The target is a STAS/SEC14 domain-containing protein from Polyangium, possibly just one domain of it.

Target sequence: MIVPPENGKPPPDGGIVTPDTHTAGEHRIEREETDLFVYRFTRGTATGAHVGELSKLEKPLWDECAPIYNLVVLGEDLSIAPGAITETAKLFRASPPRTAAYVVRRFFHRTSMEFLTRMIRAFGVNMYGKVFDNEASARAWLAERRRGRNRKSVM

The starting design is a 66-residue minibinder: DERIEIALDGYRILMEHGDTMSHEEIAEIIRRRYPRFFGPDKEPLLRRLGRARSYAEFLDILLEAV

A model of the two together, with the target as the first chain:
């Protein structure tokens, strides 16, 4: 990982590895690819403070990764505080274009995530959201959208 | 954008108070907080909010109102 610089230049700052994982309470964000951030909210309560804290992993990288892709997985025993939704919406208003897939298995989780996706679509934020009942389908959808983006950028 | 803030505030009020307040009471709180947005032309939408039979229906109407 650490390599002396060529031609006597100081080592690039890239010799310092940025963390790819961050936690807040029982919850976690992981950077799986340059432009893919995976949020896992497992149990207990997901709050606005948790969303804000986890987002610290991605915010410094926003200039580097546009558009941003999210996978958001909600555990079956999770409670969602309303502040988690409002802080997520505020995050999306400030972020680069984003595509987010939400994996939910509980009816109450679905209500909150559907509200979030509908609100964002209604107000024209450069963001696409969709709710899934399993991770494999969510990941397939994200992969298809990434391929569609790359294809449109090729002449 | 005030419409986004109204929608988010309405969501928060519903989710925090929906088990102790009627949808009519919640709609009235929203009206009082945003009186310039909810003028007389919004009365039919506010009545629909109060009559919503589920959280999902309330939120759909809320997004239509803004």
């Amino acid at each position: 990982m650490i390599v002396p610089p060529e031609n006597g230049k100081p080592p690039p700052d890239g010799g310092i590895v940025t963390p790819d994982t961050h936690t807040a309470g029982e919850h976690r964000i992981e950077r799986e690819e340059t432009d893919l951030f995976v949020y896992r909210f497992t149990r207990g309560t997901a709050t606005g403070a948790h969303v804000g804290e986890l987002s610290k992993l991605e915010k410094p990288l926003w200039d580097e990764c546009a558009p941003i892709y999210n996978l958001v997985v909600l555990g079956e025993d999770l409670s969602i505080a309303p502040g988690a939704i409002t802080e997520t919406a505020k995050l999306f208003r400030a972020s680069p274009p984003r595509t987010a897939a939400y994996v939910v298995r509980r009816f109450f989780h679905r209500t909150s995530m559907e509200f979030l996706t509908r609100m964002i679509r209604a107000f024209g934020v450069n963001m696409y959201g969709k709710v899934f009942d399993n991770e494999a389908s969510a990941r397939a959808w994200l992969a298809e959208r990434r391929r569609g983006r790359n294809r449109k950028s090729v002449m | 954008d005030e419409r986004i803030e109204i929608a988010l505030d309405g969501y928060r009020i519903l989710m925090e108070h929906g088990d102790t307040m009627s949808h009519e009471e919640i709609a009235e709180i929203i009206r009082r907080r945003y009186p310039r947005f909810f003028g007389p032309d919004k009365e039919p939408l506010l009545r629909r909010l109060g009559r919503a039979r589920s959280y999902a229906e309330f939120l759909d109407i809320l997004l239509e109102a803004v």

All structures and outcomes here come from computation, and no affinity has been measured. Residues numbered up to 66 are the binder's, and those from 80 upward are the target's.

The binder lays helices 1 and 4 against a helical target surface and the loop beside it. On helix 1, R3 and I4 touch F123, A7 meets M119, and L8 rests on T86, A89 and M119. I4 also contacts R93, which forms a salt bridge with E5. Y11 sits among P82, I85, S112 and F115 and hydrogen-bonds to S112, while R12 and M15 lean on P82. On helix 4, L59 and L63 cover F115, L63 also reaches R118 and M119, and D60 pairs with R118. The terminal V66 touches F123.

## Positions 4, 7 and 12

With I4E, A7V and R12E, computed binding goes down. E4 gains a salt bridge to R93, V7 moves from M119 to F115 and F123, and E12 leaves P82 to hydrogen-bond with T86 and the G83 backbone. However, L8 loses A89, Y11 loses P82 and V66 loses F123. That lost packing may outweigh the gains, though no single edit can be blamed. The starting design stays.

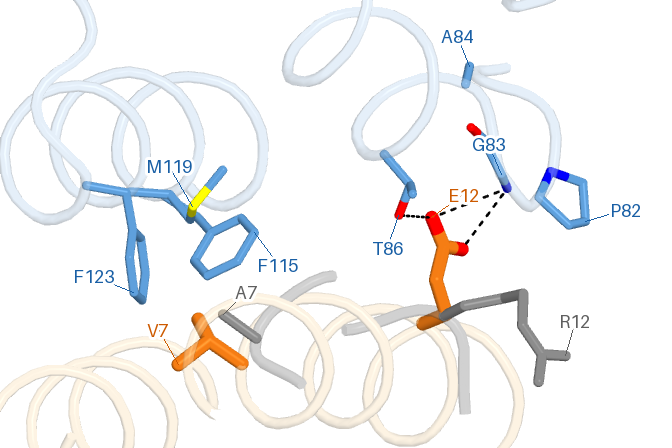
R12E and A7V near target G83, T86, F115 and F123, with old side chains gray, new ones orange and target residues blue. In every panel, a dashed line is a polar contact in that particular model; the text follows the consensus of the predictions, so the two can differ.

## Positions 4 and 5

Computed binding goes up with I4Y and E5A. Y4 keeps isoleucine's contacts with R93 and F123, adds M119, and hydrogen-bonds to the backbone of A89 and K90. A5 gives up the R93 salt bridge, but D1 takes it over, and L8 now touches K90. Tyrosine's large ring and polar tip plausibly suit this mixed surface, although the edits are not tested separately. Both carry forward.

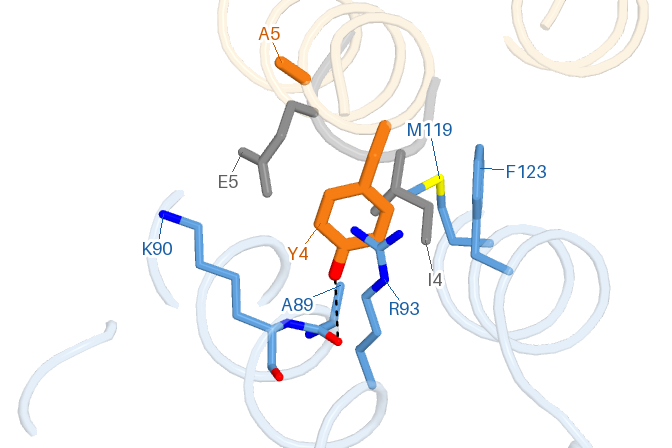
I4Y and E5A beside target A89, K90, R93, M119 and F123.

## Positions 16 and 59

E16Q and L59E send computed binding sharply down. The mutant has no reliable pose, so its contacts cannot be read. E16 only grazed P82, whereas L59 lay against F115. Putting a charge beside that aromatic ring is the likelier problem, since burying a carboxylate strips away its water. Neither edit is kept.

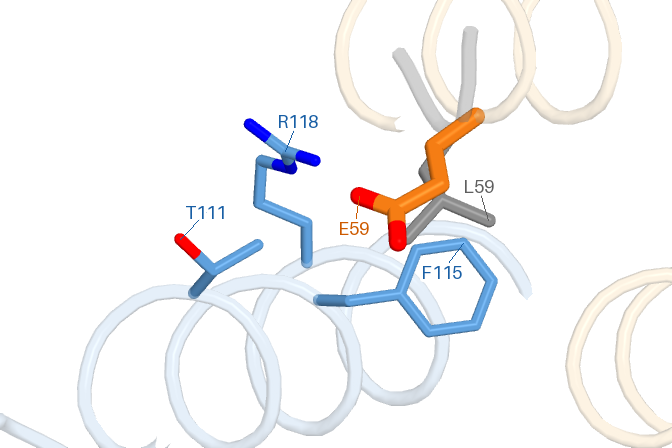
L59E with target T111, F115 and R118.

## Positions 15 and 63

For M15L with L63I, computed binding drops steeply, and the mutant cannot be placed with confidence. M15 touched P82, and L63 spanned F115, R118 and M119. Both replacements remain hydrophobic but branch closer to the backbone, so shape may matter at one or both sites. The pair is discarded.

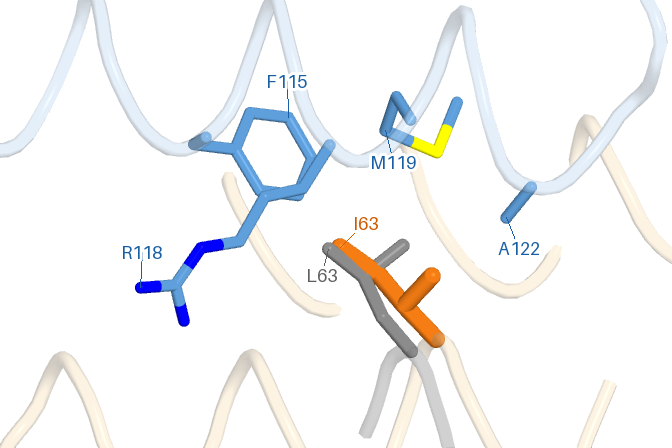
L63I among target F115, R118, M119 and A122.

## Positions 3 and 11

The R3L, Y11H mutant shows a large fall in computed binding, with no dependable pose. R3 touched F123, while Y11 combined broad packing with its hydrogen bond to S112. Histidine is shorter and more polar and may be unable to do both jobs, though R3L could also contribute. The best design so far is unchanged.

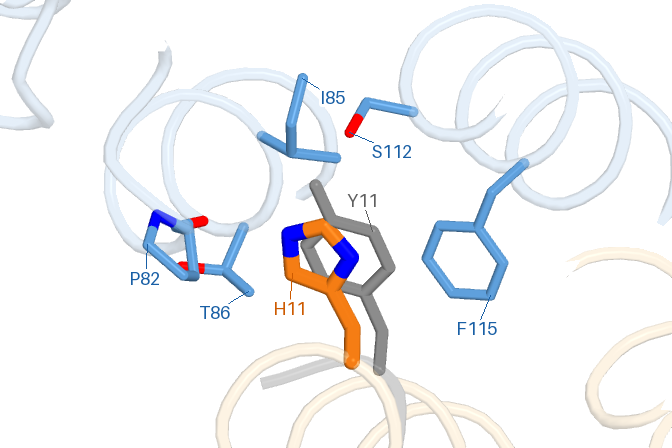
Y11H, laid onto the earlier design's pose, near target P82, I85, S112 and F115.

## Positions 8 and 66

When L8N accompanies V66L, computed binding goes far down and the placement becomes uncertain. L8 packed against T86, K90 and M119, and V66 against F123. Asparagine probably fits poorly where leucine supplied a nonpolar surface, but its effect cannot be separated from that of the larger terminal residue. Both edits are dropped.

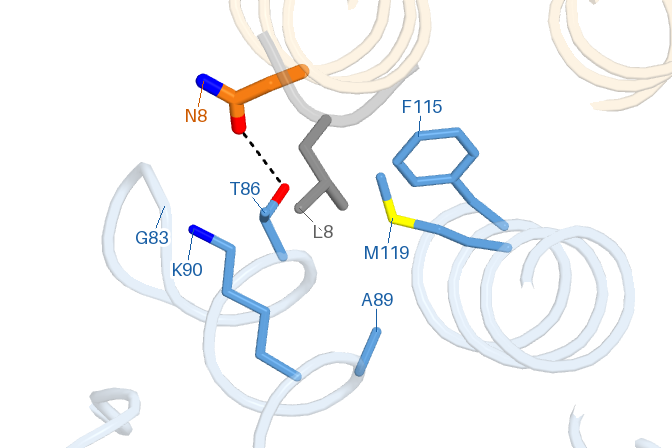
L8N facing target T86, A89, K90, F115 and M119.

## Positions 3 and 8

R3I and L8W lower computed binding greatly. Again no trustworthy pose emerges. Tryptophan may be too bulky for leucine's place between T86 and M119, and replacing R3, beside F123, also removes a charge from the binder. Neither edit carries forward.

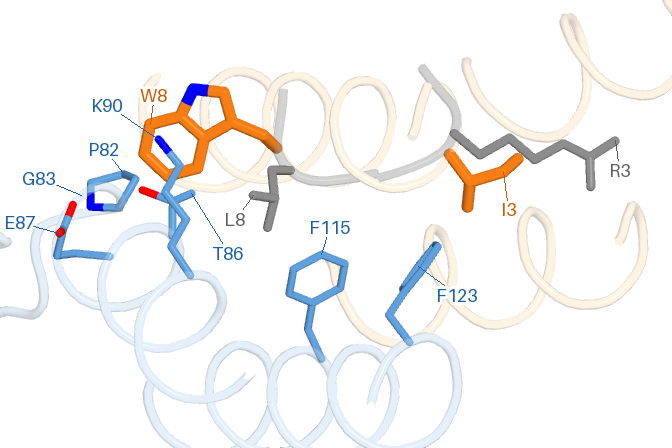
L8W and R3I, laid onto the earlier design's pose, near target T86, K90, F115 and F123.

## Positions 8 and 60

Computed binding falls heavily with L8I and D60L. I8 retains T86 and M119 but loses K90. L60 still touches R118 but cannot pair with its charge. The D1 salt bridge to R93 and the Y4 hydrogen bond to A89 also vanish, suggesting a loosening that spreads along the interface. L8 and D60 stay.

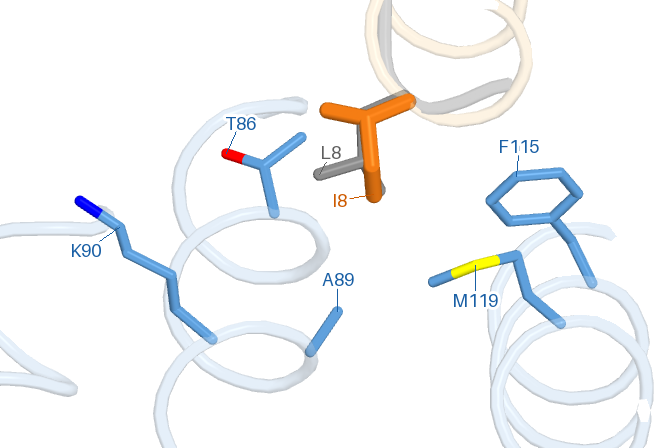
L8I beside target T86, A89, K90, F115 and M119.

## Positions 11 and 56

Y11F with A56E takes computed binding a long way down, leaving no convincing pose. Phenylalanine keeps the ring but lacks the hydroxyl that could bond to S112. Glutamate adds bulk and charge where A56 just brushed T111. Either could be responsible, although the histidine mutant also fits a need for tyrosine at 11. The edits are set aside.

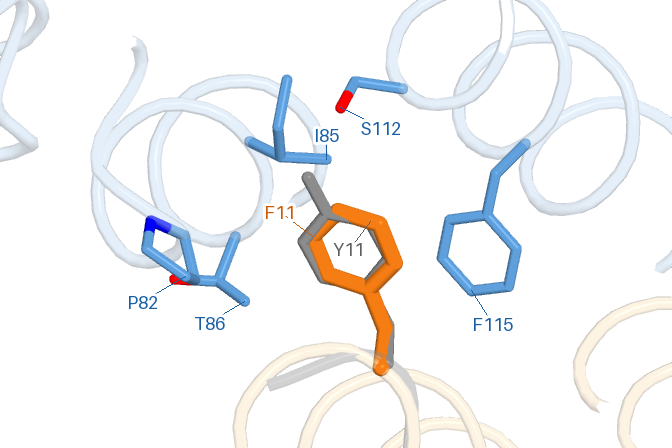
Y11F with target P82, I85, T86, S112 and F115.

## Positions 12 and 16

With R12E and E16Y, computed binding goes up strongly. E12 trades contact with P82 for hydrogen bonds to the G83 and T86 backbone and to the T86 side chain. Where E16 hardly reached P82, Y16 packs against A81, P82 and F108 and hydrogen-bonds to the backbone of I80 and A81. Loops often leave backbone groups free for such partners, which may explain the gain.

Elsewhere, Y4 shifts from A89 and R93 to A122, L8 gains F115, and R3 leaves F123. R12E also appeared in the first mutant, so it does not guarantee a gain. This pair becomes part of the best design so far.

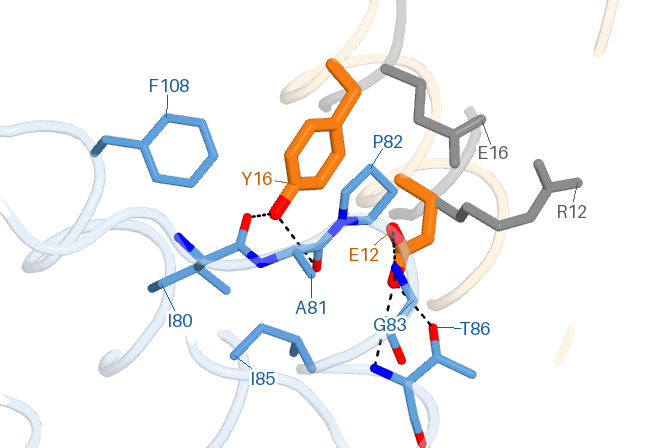
E16Y and R12E along target I80, A81, P82, G83, T86 and F108.

## Positions 4 and 29

Y4E and I29E leave computed binding about level. E4 keeps F123 and forms a salt bridge with R93, perhaps offsetting the loss of tyrosine's M119 packing and A122 contacts. Position 29, on helix 2, has no lasting target contact in either form. With no clear gain, neither edit is adopted.

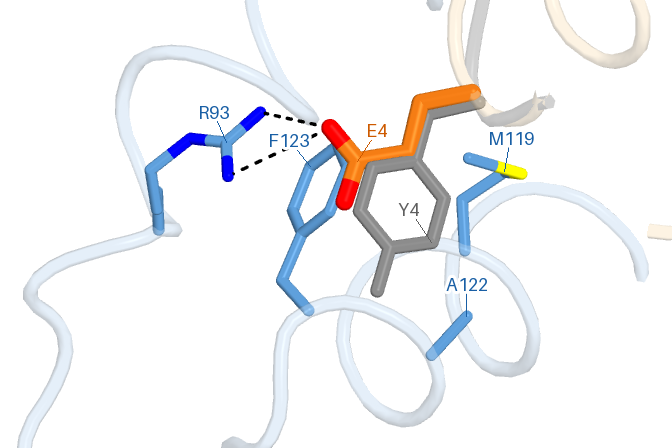
Y4E near target R93, M119, A122 and F123.

## Positions 4, 7 and 29

Combining Y4E, A7V and I29E brings computed binding down. E4 again pairs with R93, and E29 stays off the interface. V7 adds F115 and F123 to alanine's M119 contact, and R3, L63 and V66 gain packing too. Only A7V distinguishes this from the previous mutant, so valine appears unfavorable in this background, for reasons the contacts do not reveal. The best design so far stands.

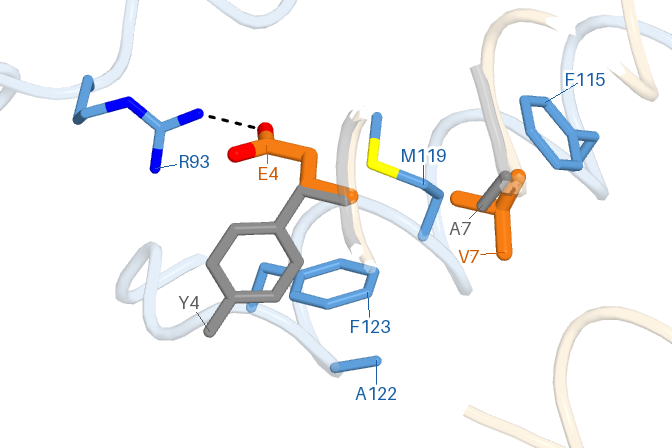
Y4E and A7V with target R93, F115, M119 and F123.

## Positions 4 and 7

Computed binding goes down markedly for Y4D with A7L. D4 pairs with R93 and touches M119 and F123, but loses A122. L7 reaches only M119, as alanine did. Aspartate's weak helix-forming tendency or crowding by leucine might contribute, though the contacts do not settle it. Both edits are left behind.

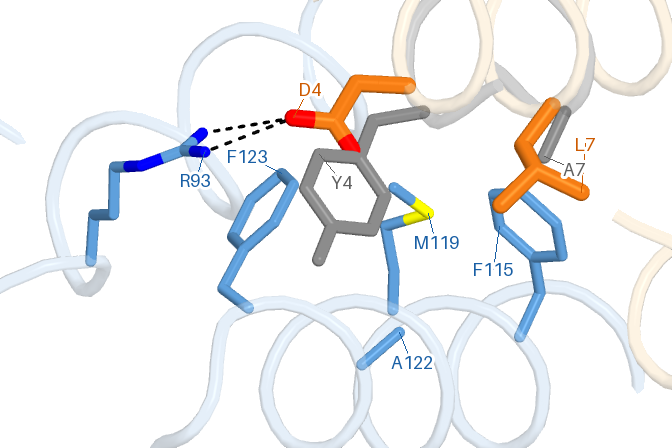
Y4D and A7L beside target R93, F115, M119, A122 and F123.

## Positions 55 and 63

Y55F and L63A produce a steep decline in computed binding. F55 packs against F107 just as tyrosine did, but A63 keeps only R118 and loses F115. L8 also loses F115, and Y4 swings from A122 back to A89. Uncovering F115 is the more plausible cause. Y55 and L63 remain.

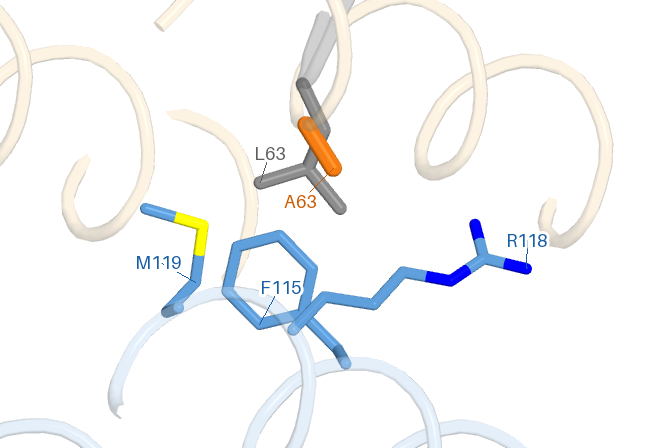
L63A opposite target F115, R118 and M119.

## Positions 5, 7 and 65

With A5E, A7V and A65I, computed binding goes up. The restored E5 forms a salt bridge, this time with K90, where alanine made no steady contact. V7 adds F115 to M119, and V66 gains A122, while position 65 stays off the target. Valine now sits alongside Y4 rather than E4, so its value may depend on its neighbors, or the other edits may supply the gain. All three are kept.

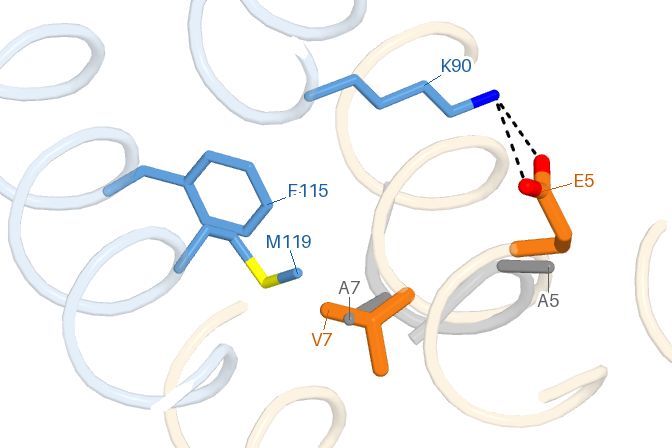
A7V and A5E with target K90, F115 and M119.

## Positions 60 and 63

D60T and L63Y drive computed binding far down, and no pose is reliable. Threonine cannot reproduce the D60 salt bridge to R118, and tyrosine may overfill leucine's space against F115, R118 and M119. Neither edit is retained.

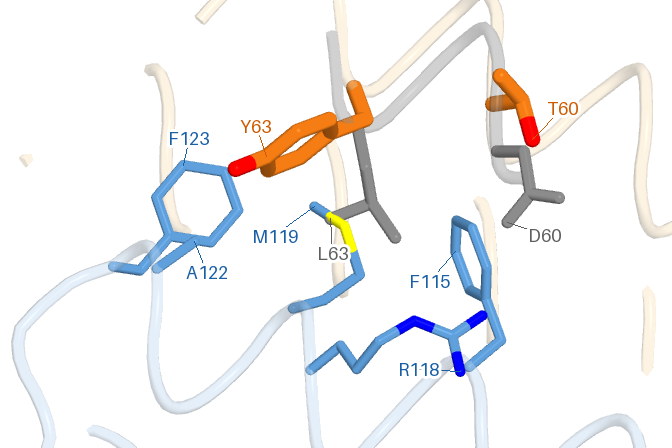
L63Y and D60T near target F115, R118, M119, A122 and F123.

## The resulting design and what the target wants

The best design overall carries I4Y, A7V, R12E, E16Y and A65I, with E5 restored. Its computed binding is far above that of the start, and its interface is confidently predicted.

Final sequence: DERYEIVLDGYEILMYHGDTMSHEEIAEIIRRRYPRFFGPDKEPLLRRLGRARSYAEFLDILLEIV

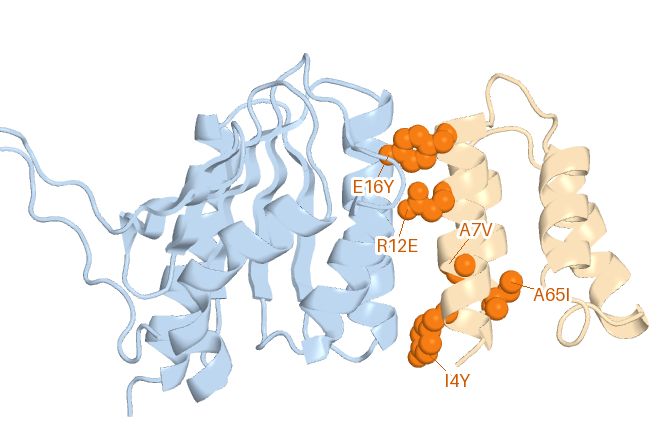
The whole final complex, with the target pale blue, the binder pale orange and side chains that differ from the start as orange spheres.

The predictions favor closely fitted hydrophobic cover for target F115 and M119, supplied by binder L8, L59 and L63, together with Y11 bonding to S112. At the target loop, they favor E12 and Y16 together, hydrogen-bonding to backbone groups while the ring packs against P82 and F108. Nearby, M15 and Y55 cover F108 and F107. Acidic side chains at 5 and 60 suit K90 and R118. Position 4 takes tyrosine against A122 and F123, or glutamate toward R93 in the right background. Position 7 is best kept small, with valine depending on context.

They disfavor mutants that resize, rebranch or polarize the core leucines, replace Y11, or remove the charge at 60. Because edits came in groups, these are cautions rather than isolated effects. Extra contacts alone do not ensure stronger predicted binding.